The target is GcvH, a glycine cleavage system protein from Candidatus Legionella polyplacis. Its site combines several strands, nearby helices and loops, and the chain's C-terminal end. The binder is an antibody Fv, numbered sequentially along each chain.

Target: MKKNYQLRFTDTHEWIETNNSKEIYKIGITNYAQKTLGDLIFINFSIKKYQTIKTKDIIAIIESIKAASDIYSPINGTVIEINKNVEHDPSIINHDPYDAGWLVKIKPTNINDIKNLLDQNQYEKLLNS

Starting binder: VH: EVQLLESGGDLIQPGGSLRLSCAASGVTLSKYSFSWVRQAPGKGLEWVSIIAGSGATNYADSVKGRFTISRDNSKNTLYLQMHSLRAEDTAVYYCARLDLLRGSAVWGKGTTVTVSS VL: DIVMTQSPSFLSASVGDRVTITCRASQGIIKALAWYQQKPGKAPKLLIQAASSLHSGVPSRFSGSGSGTEFTLTISSLQPEDFATYYCQQSKDLPFTFGQGTKVEIK

Predicted starting complex, target first:
Amino acid sequence: MKKNYQLRFTDTHEWIETNNSKEIYKIGITNYAQKTLGDLIFINFSIKKYQTIKTKDIIAIIESIKAASDIYSPINGTVIEINKNVEHDPSIINHDPYDAGWLVKIKPTNINDIKNLLDQNQYEKLLNS
Amino acid sequence: EVQLLESGGDLIQPGGSLRLSCAASGVTLSKYSFSWVRQAPGKGLEWVSIIAGSGATNYADSVKGRFTISRDNSKNTLYLQMHSLRAEDTAVYYCARLDLLRGSAVWGKGTTVTVSS
Amino acid sequence: DIVMTQSPSFLSASVGDRVTITCRASQGIIKALAWYQQKPGKAPKLLIQAASSLHSGVPSRFSGSGSGTEFTLTISSLQPEDFATYYCQQSKDLPFTFGQGTKVEIK
Repeated sequence: MKKNYQLRFTDTHEWIETNNSKEIYKIGITNYAQKTLGDLIFINFSIKKYQTIKTKDIIAIIESIKAASDIYSPINGTVIEINKNVEHDPSIINHDPYDAGWLVKIKPTNINDIKNLLDQNQYEKLLNS
Repeated sequence: EVQLLESGGDLIQPGGSLRLSCAASGVTLSKYSFSWVRQAPGKGLEWVSIIAGSGATNYADSVKGRFTISRDNSKNTLYLQMHSLRAEDTAVYYCARLDLLRGSAVWGKGTTVTVSS
Repeated sequence: DIVMTQSPSFLSASVGDRVTITCRASQGIIKALAWYQQKPGKAPKLLIQAASSLHSGVPSRFSGSGSGTEFTLTISSLQPEDFATYYCQQSKDLPFTFGQGTKVEIK
């Protein structure tokens, strides 16, 4: 419950953790995204540790038995860590998309850019509109 | 800029074979899912086939066993091999990049297959 | 296969009219639905993804709604360039079927 209030969202179904005062934030895909994709079998990260990336850069291509989808960076920043557990077992994303299913840790270039992302109420409105 | 260009459409007799090509630029085929979608004259869109980045394939029942989707990563080119062609296969054939969450935003301009009786 | 049924198949309207097109799925598809616009001789153009999310560069007069089995594309104020055929497509289960299309003509 409290985790959802600490998240910001994209209209492309990524989340970013907005923990106060921290320089390193987690990125993943939403519960809606993993349900729509179905059972995940592959994730192919398009980025490397310490790479600088921009908003809307592809960070991974995720694949279910049905097809694939691009996963975009919600923000400008530097890649700090890629989740090797998810790389080994993408089904973690299906079971726990907001916690164990994180994909990438990023150090944002400008933390104020998070203000441009959807809060939970705005994201839920996007899904229900 | 991602661009897709189909070729290989032709006039062919029933029972014949034809291979369509879709040349891609600005995108690496092995990283994404690509579809063939066809449209018979004056009719609606019909999904035909998909190949995922992993190489997994699926087909519409109407073409299963007769059509094969494939790709050549060295040429960055998608193929649709068609056998045992029927009059009802007459259509414009499009290739499109499919993103499962976002639909198909990138399409080729199409190539026309005519199977005359 | 999931059957997608569009209504109406044909529609005539004036510039400025509000136009509504519906799409019904034979099974629940959550929000795994896209809307496409196609003009004669052209490839389809993506308008709406995930039932309600407007694709980049699409005018805001287009909107989508729905979940489950019932979906709607709305054009709030029809423009001359909106003369086209509109298709829905589900992406819940293979094969990814299209609706039969709705042709919109301007009076």

All structures and binding changes here are computer predictions, not measurements. Each trial mutates the best design so far, the incumbent.

## Trial 1

Problem: Tell me if heavy-chain Ser33 to Asp with Arg102 to Met compromises binding.

Solution: Yes, predicted binding is badly compromised. In the incumbent, Ser33 hydrogen-bonds to the target's Ala68 backbone, while Arg102 in CDR-H3 salt-bridges Glu14 and hydrogen-bonds to Thr12, Ser69 and Asp70. Methionine cannot replace that network, though either mutation may be responsible.

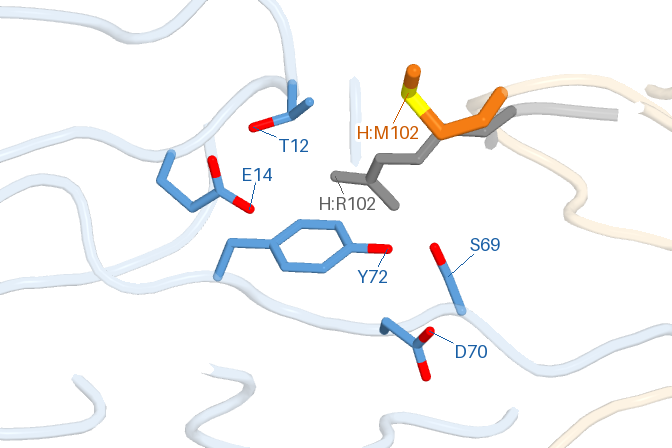
Heavy-chain Arg102 to Met near Glu14 and Asp70, with the old side chain gray, the new orange and target residues blue. These views use one predicted model apiece and draw its polar contacts as dashes; a bond that most other predictions lack is treated as absent in the text.

## Trial 2

Problem: Tell me whether heavy-chain Asp99 to Tyr leaves binding better or worse.

Solution: Worse, as modelled. Asp99 in CDR-H3 hydrogen-bonds to the target's Ser69 and Asp70 backbone. Tyrosine removes a like charge beside Asp70 but yields no reliable pose, suggesting that compact hydrogen bonding matters more.

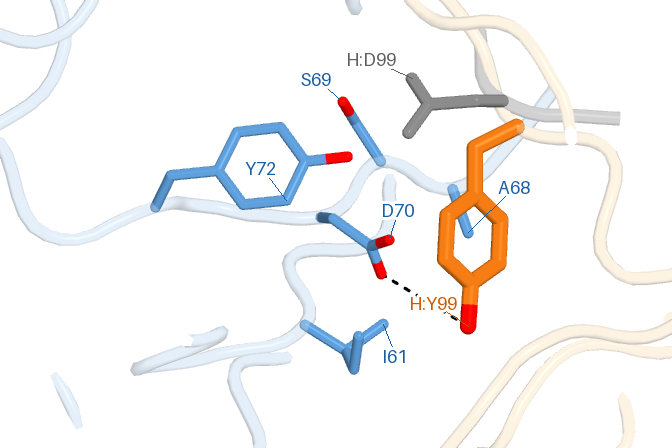
Heavy-chain Asp99 to Tyr near Ser69 and Asp70.

## Trial 3

Problem: Does light-chain Ile30 to Asn with Phe96 to Arg bind tighter or looser?

Solution: Much looser, by prediction. Ile30 in CDR-L1 rests on the target's Thr36, and Phe96 in CDR-L3 on Lys66. Arginine might repel that lysine, but neither mutation is isolated.

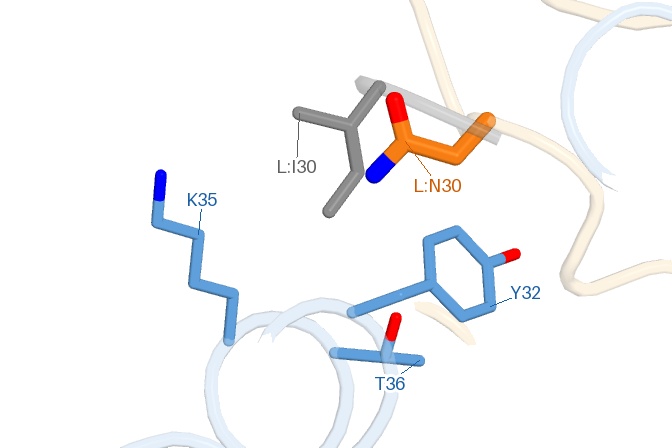
Light-chain Ile30 to Asn near Tyr32 and Thr36.

## Trial 4

Problem: Sorry to bother you, but is heavy-chain Ser54 to Asn with Arg97 to Leu favourable?

Solution: No, it is computed to be unfavourable. Ser54 in CDR-H2 hydrogen-bonds to the target's Glu63 and lies against Phe42; Arg97 grazes Asp70. A poorer fit or the lost charge could matter, but the new pose is too uncertain to say.

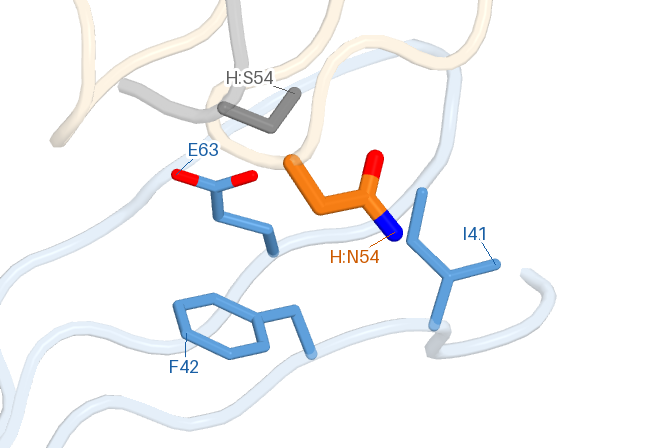
Heavy-chain Ser54 to Asn near Phe42 and Glu63.

## Trial 5

Problem: Can you tell me whether light-chain Ile30 to Arg improves or worsens binding?

Solution: It worsens predicted binding. Isoleucine touches the target's helix at Thr36, and no dependable pose emerges with arginine. A long, positive side chain may be unwelcome near the target's Lys35.

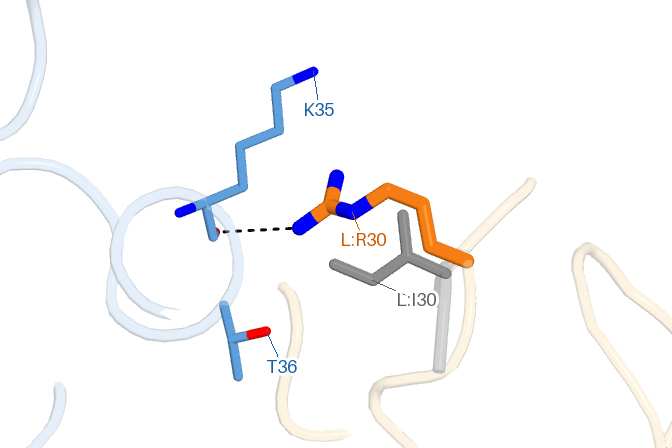
Light-chain Ile30 to Arg near Lys35 and Thr36.

## Trial 6

Problem: Tell me if heavy-chain Ser33 to Tyr with light-chain Ala50 to Phe compromises binding.

Solution: Yes, severely, in the prediction. Ser33 in CDR-H1 reaches the target's Ala68 backbone, and Ala50 in CDR-L2 brushes His13 and Tyr32. Either new ring may crowd the interface.

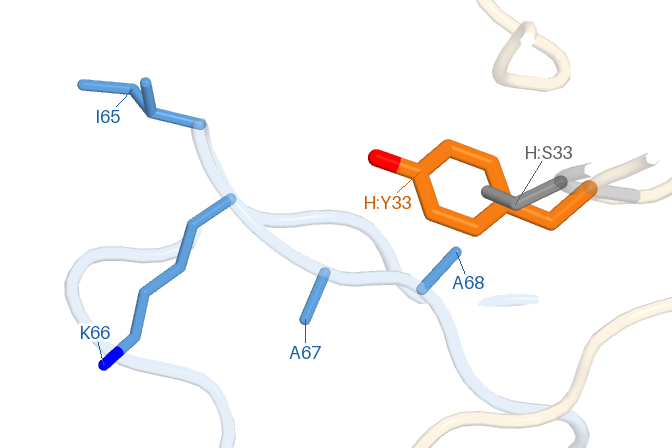
Heavy-chain Ser33 to Tyr near Ala67 and Ala68.

## Trial 7

Problem: Tell me whether heavy-chain Leu100 to Trp with Arg102 to Tyr leaves binding better or worse.

Solution: Far worse, as computed. Leu100 in CDR-H3 nestles against the target's Leu37, Lys66 and Ala67. Tryptophan may be too large there, and tyrosine cannot keep Arg102's salt bridge to Glu14.

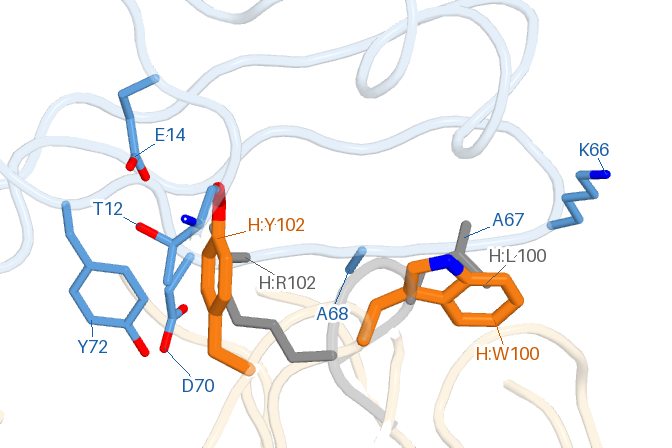
Heavy-chain Leu100 to Trp and Arg102 to Tyr near Glu14, Lys66 and Ala67.

## Trial 8

Problem: Does heavy-chain Ser33 to Met with Ala52 to Tyr bind tighter or looser?

Solution: Looser, the model predicts. Methionine lacks serine's hydroxyl for bonding to the target's Ala68, and Ala52 in CDR-H2 only skims Glu63. The pose becomes uncertain, perhaps because both replacements need more room.

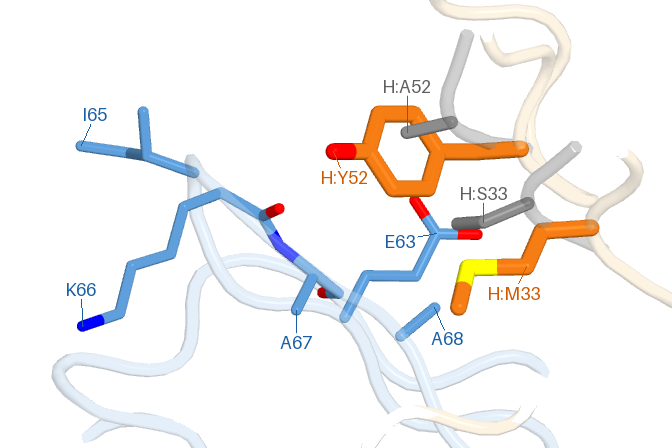
Heavy-chain Ser33 to Met and Ala52 to Tyr near Glu63 and Ala68.

## Trial 9

Problem: Could you please say whether heavy-chain Tyr32 to Glu with Gly53 to Val is favourable?

Solution: No, it is predicted to be highly unfavourable. Tyr32 in CDR-H1 covers the target's Ile58, Ile61 and Asp70, a greasy and acidic patch ill suited to glutamate. Valine may also obstruct Gly53's approach to Glu63.

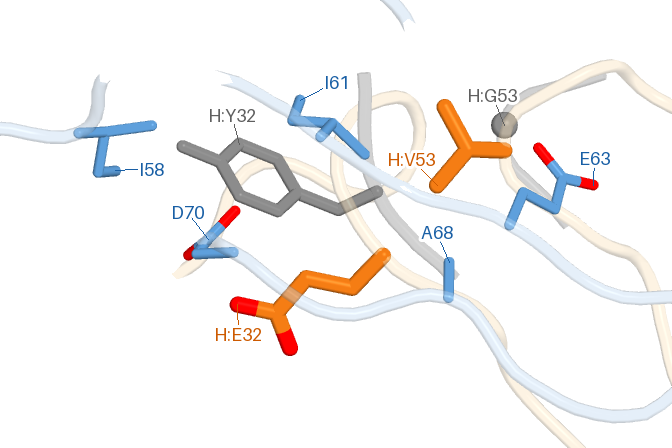
Heavy-chain Tyr32 to Glu and Gly53 to Val near Ile61, Glu63 and Asp70.

## Trial 10

Problem: Can you tell me whether heavy-chain Tyr32 to Trp improves or worsens binding?

Solution: It worsens modelled binding. Tryptophan remains aromatic, yet gives no trustworthy pose. The target's Ile58, Ile61 and Asp70 seem to prefer tyrosine's smaller ring or its hydroxyl.

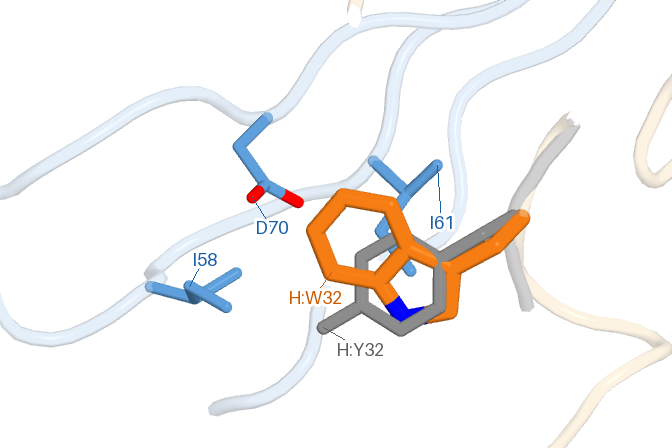
Heavy-chain Tyr32 to Trp near Ile58, Ile61 and Asp70.

## Trial 11

Problem: Tell me if heavy-chain Ser54 to Asp compromises binding.

Solution: Yes, predicted binding weakens. Serine can donate a hydrogen bond to the target's Glu63, whereas aspartate brings a like charge. Neutral asparagine also lost, in a pair, so size may matter too.

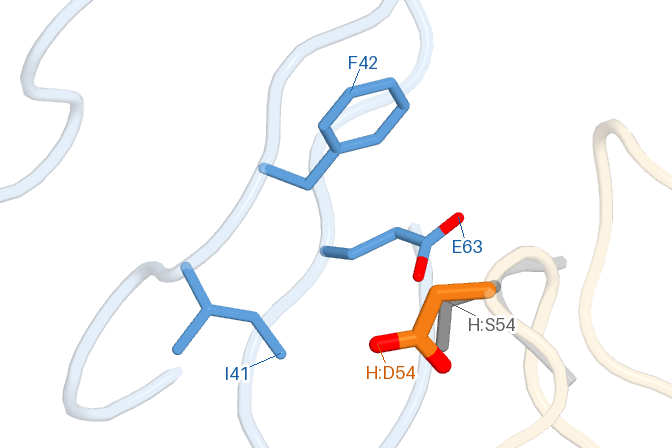
Heavy-chain Ser54 to Asp near Phe42 and Glu63.

## Trial 12

Problem: Tell me whether heavy-chain Leu98 to Phe leaves binding better or worse.

Solution: Better, as modelled, and it becomes the incumbent. Leucine, in CDR-H3, hardly reaches the target's Ala67 and Ala68; phenylalanine settles on Ala67, plausibly filling spare space. Light-chain Ile30 gains contact with the target's Tyr32, and light-chain Gly66 a backbone hydrogen bond to Ser129. Heavy-chain Arg102 loses its packing on Thr12, and light-chain Phe96 on Lys66.

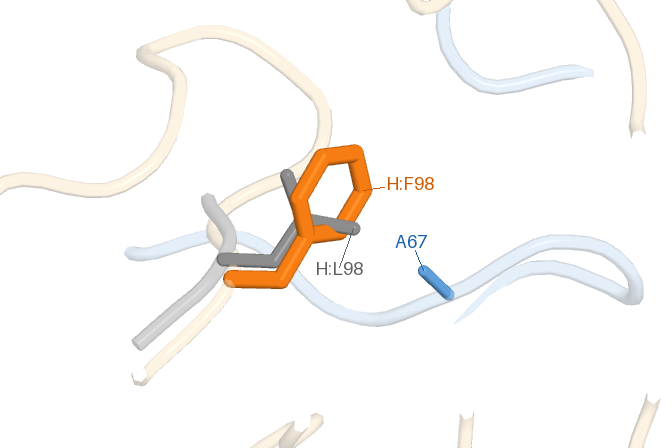
Heavy-chain Leu98 to Phe beside Ala67.

## Trial 13

Problem: Does heavy-chain Leu100 to His bind tighter or looser than the incumbent?

Solution: Looser, by prediction. Histidine keeps leucine's contacts with the target's Leu37, Lys66, Ala67 and Ala68 and adds a hydrogen bond to Ser64, while light-chain Ile30 leaves Thr36. These contacts do not clearly explain the loss; burying a polar ring may be costly.

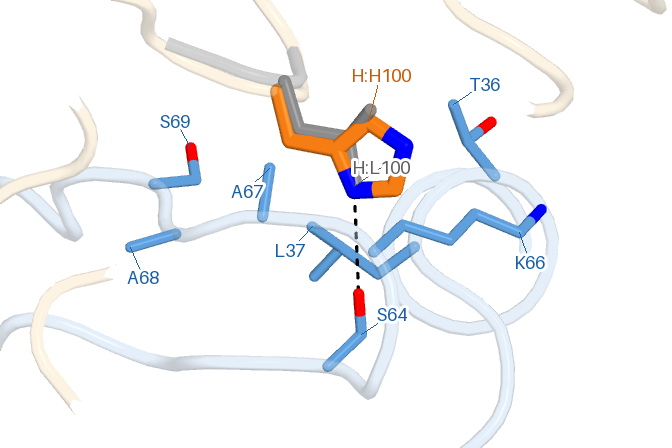
Heavy-chain Leu100 to His near Leu37, Ser64, Lys66 and Ala67.

## Trial 14

Problem: Sorry to ask, but is light-chain Ser91 to Asp favourable?

Solution: Yes, it is computed to be favourable, and joins Phe98 in the incumbent. Serine, in CDR-L3, has no lasting target contact; aspartate forms a backbone hydrogen bond to the target's Lys66, whose charge it may also complement.

On the heavy chain, Tyr32 gains a hydrogen bond to Asp70 and packing on Ala68 and Asp70. Ser33 loses its bond to Ala68, Arg97 a salt bridge to Asp70, and Phe98 its contact with Ala67. The benefit may reflect this wider resettling.

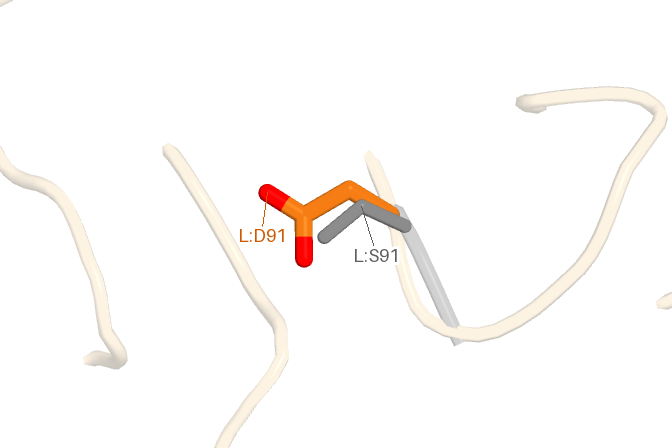
Light-chain Ser91 to Asp, with the old binder laid onto the new pose and no target residue close enough to draw.

## Trial 15

Problem: Can you tell me whether heavy-chain Ser54 to Arg with Leu100 to Tyr improves or worsens binding?

Solution: It greatly worsens predicted binding. Ser54 bonds to the target's Glu63, and Leu100 rests on Lys66 and Ala67. Arginine could in principle pair with Glu63, but no convincing pose forms; either replacement may be too bulky.

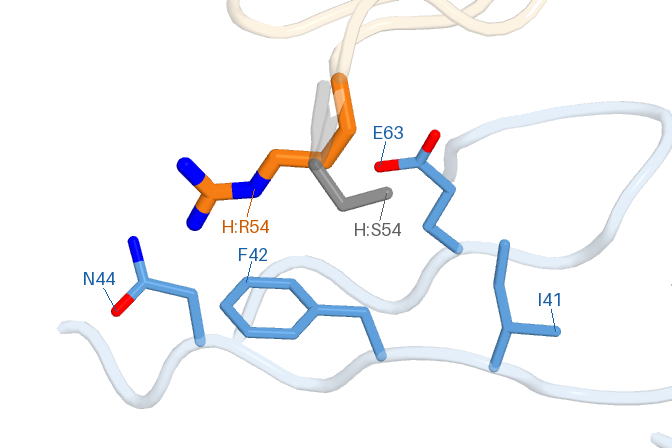
Heavy-chain Ser54 to Arg near Phe42 and Glu63.

## Trial 16

Problem: Tell me if heavy-chain Leu100 to Pro with light-chain Ile30 to Asp compromises binding.

Solution: It doesn't; it strengthens predicted binding, and both mutations are kept. Proline retains leucine's contact with the target's Ala67 but drops Lys66, and neither the outgoing isoleucine nor the aspartate steadily touches the target. Contacts do not explain the gain. Proline might stiffen CDR-H3, but neither mutation can be credited alone.

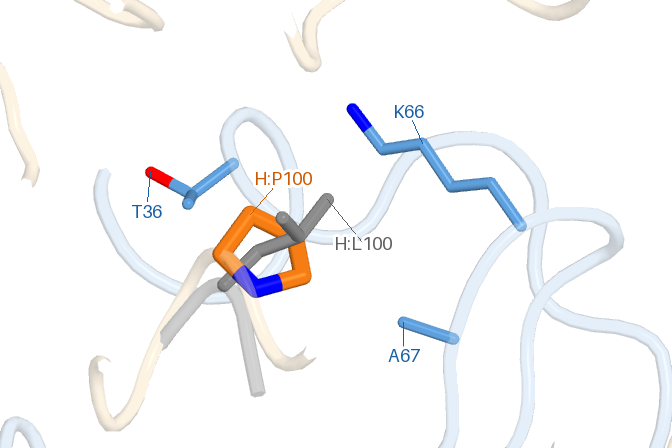
Heavy-chain Leu100 to Pro near Lys66 and Ala67.

## What the target wants

The best design carries heavy-chain Leu98 to Phe and Leu100 to Pro, with light-chain Ile30 to Asp and Ser91 to Asp. It is predicted to bind far better than the start, with a confidently modelled interface.

Final binder: VH: EVQLLESGGDLIQPGGSLRLSCAASGVTLSKYSFSWVRQAPGKGLEWVSIIAGSGATNYADSVKGRFTISRDNSKNTLYLQMHSLRAEDTAVYYCARFDPLRGSAVWGKGTTVTVSS VL: DIVMTQSPSFLSASVGDRVTITCRASQGIDKALAWYQQKPGKAPKLLIQAASSLHSGVPSRFSGSGSGTEFTLTISSLQPEDFATYYCQQDKDLPFTFGQGTKVEIK

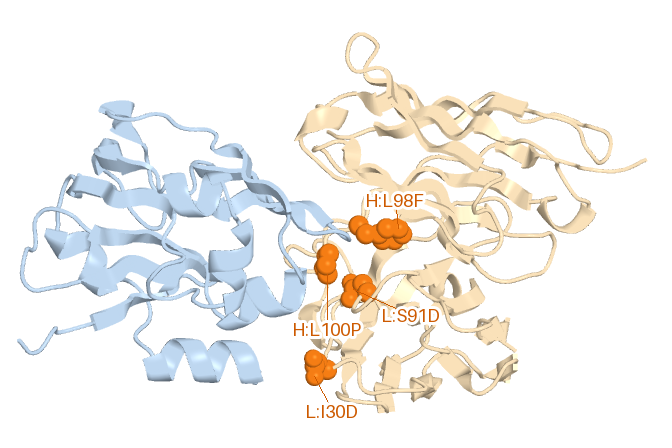
The final complex, with the target pale blue, the binder pale orange and mutated side chains as orange spheres.

On the heavy chain, the predictions favour Tyr32 against the target's Ile61 and Asp70, small Ser54 bonding to Glu63, and Asp99 bonding to Ser69. They also favour Phe98 and, apparently, a compact nonpolar residue at 100. Arg102 pairs with Glu14, and the untested Leu101 supplies hydrophobic packing around Ala33, Thr36 and Leu37.

On the light chain, they favour Asp91, which joins Lys92, Leu94 and Phe96 around the target's Lys66.

The predictions argue against arginine at light-chain 30, histidine at heavy-chain 100, and replacing heavy-chain Tyr32, Ser54 or Asp99. More tentatively, since the evidence comes from paired mutations, they discourage removing heavy-chain Arg102, enlarging heavy-chain 33, 52 or 53, and placing large aromatics at heavy-chain 100.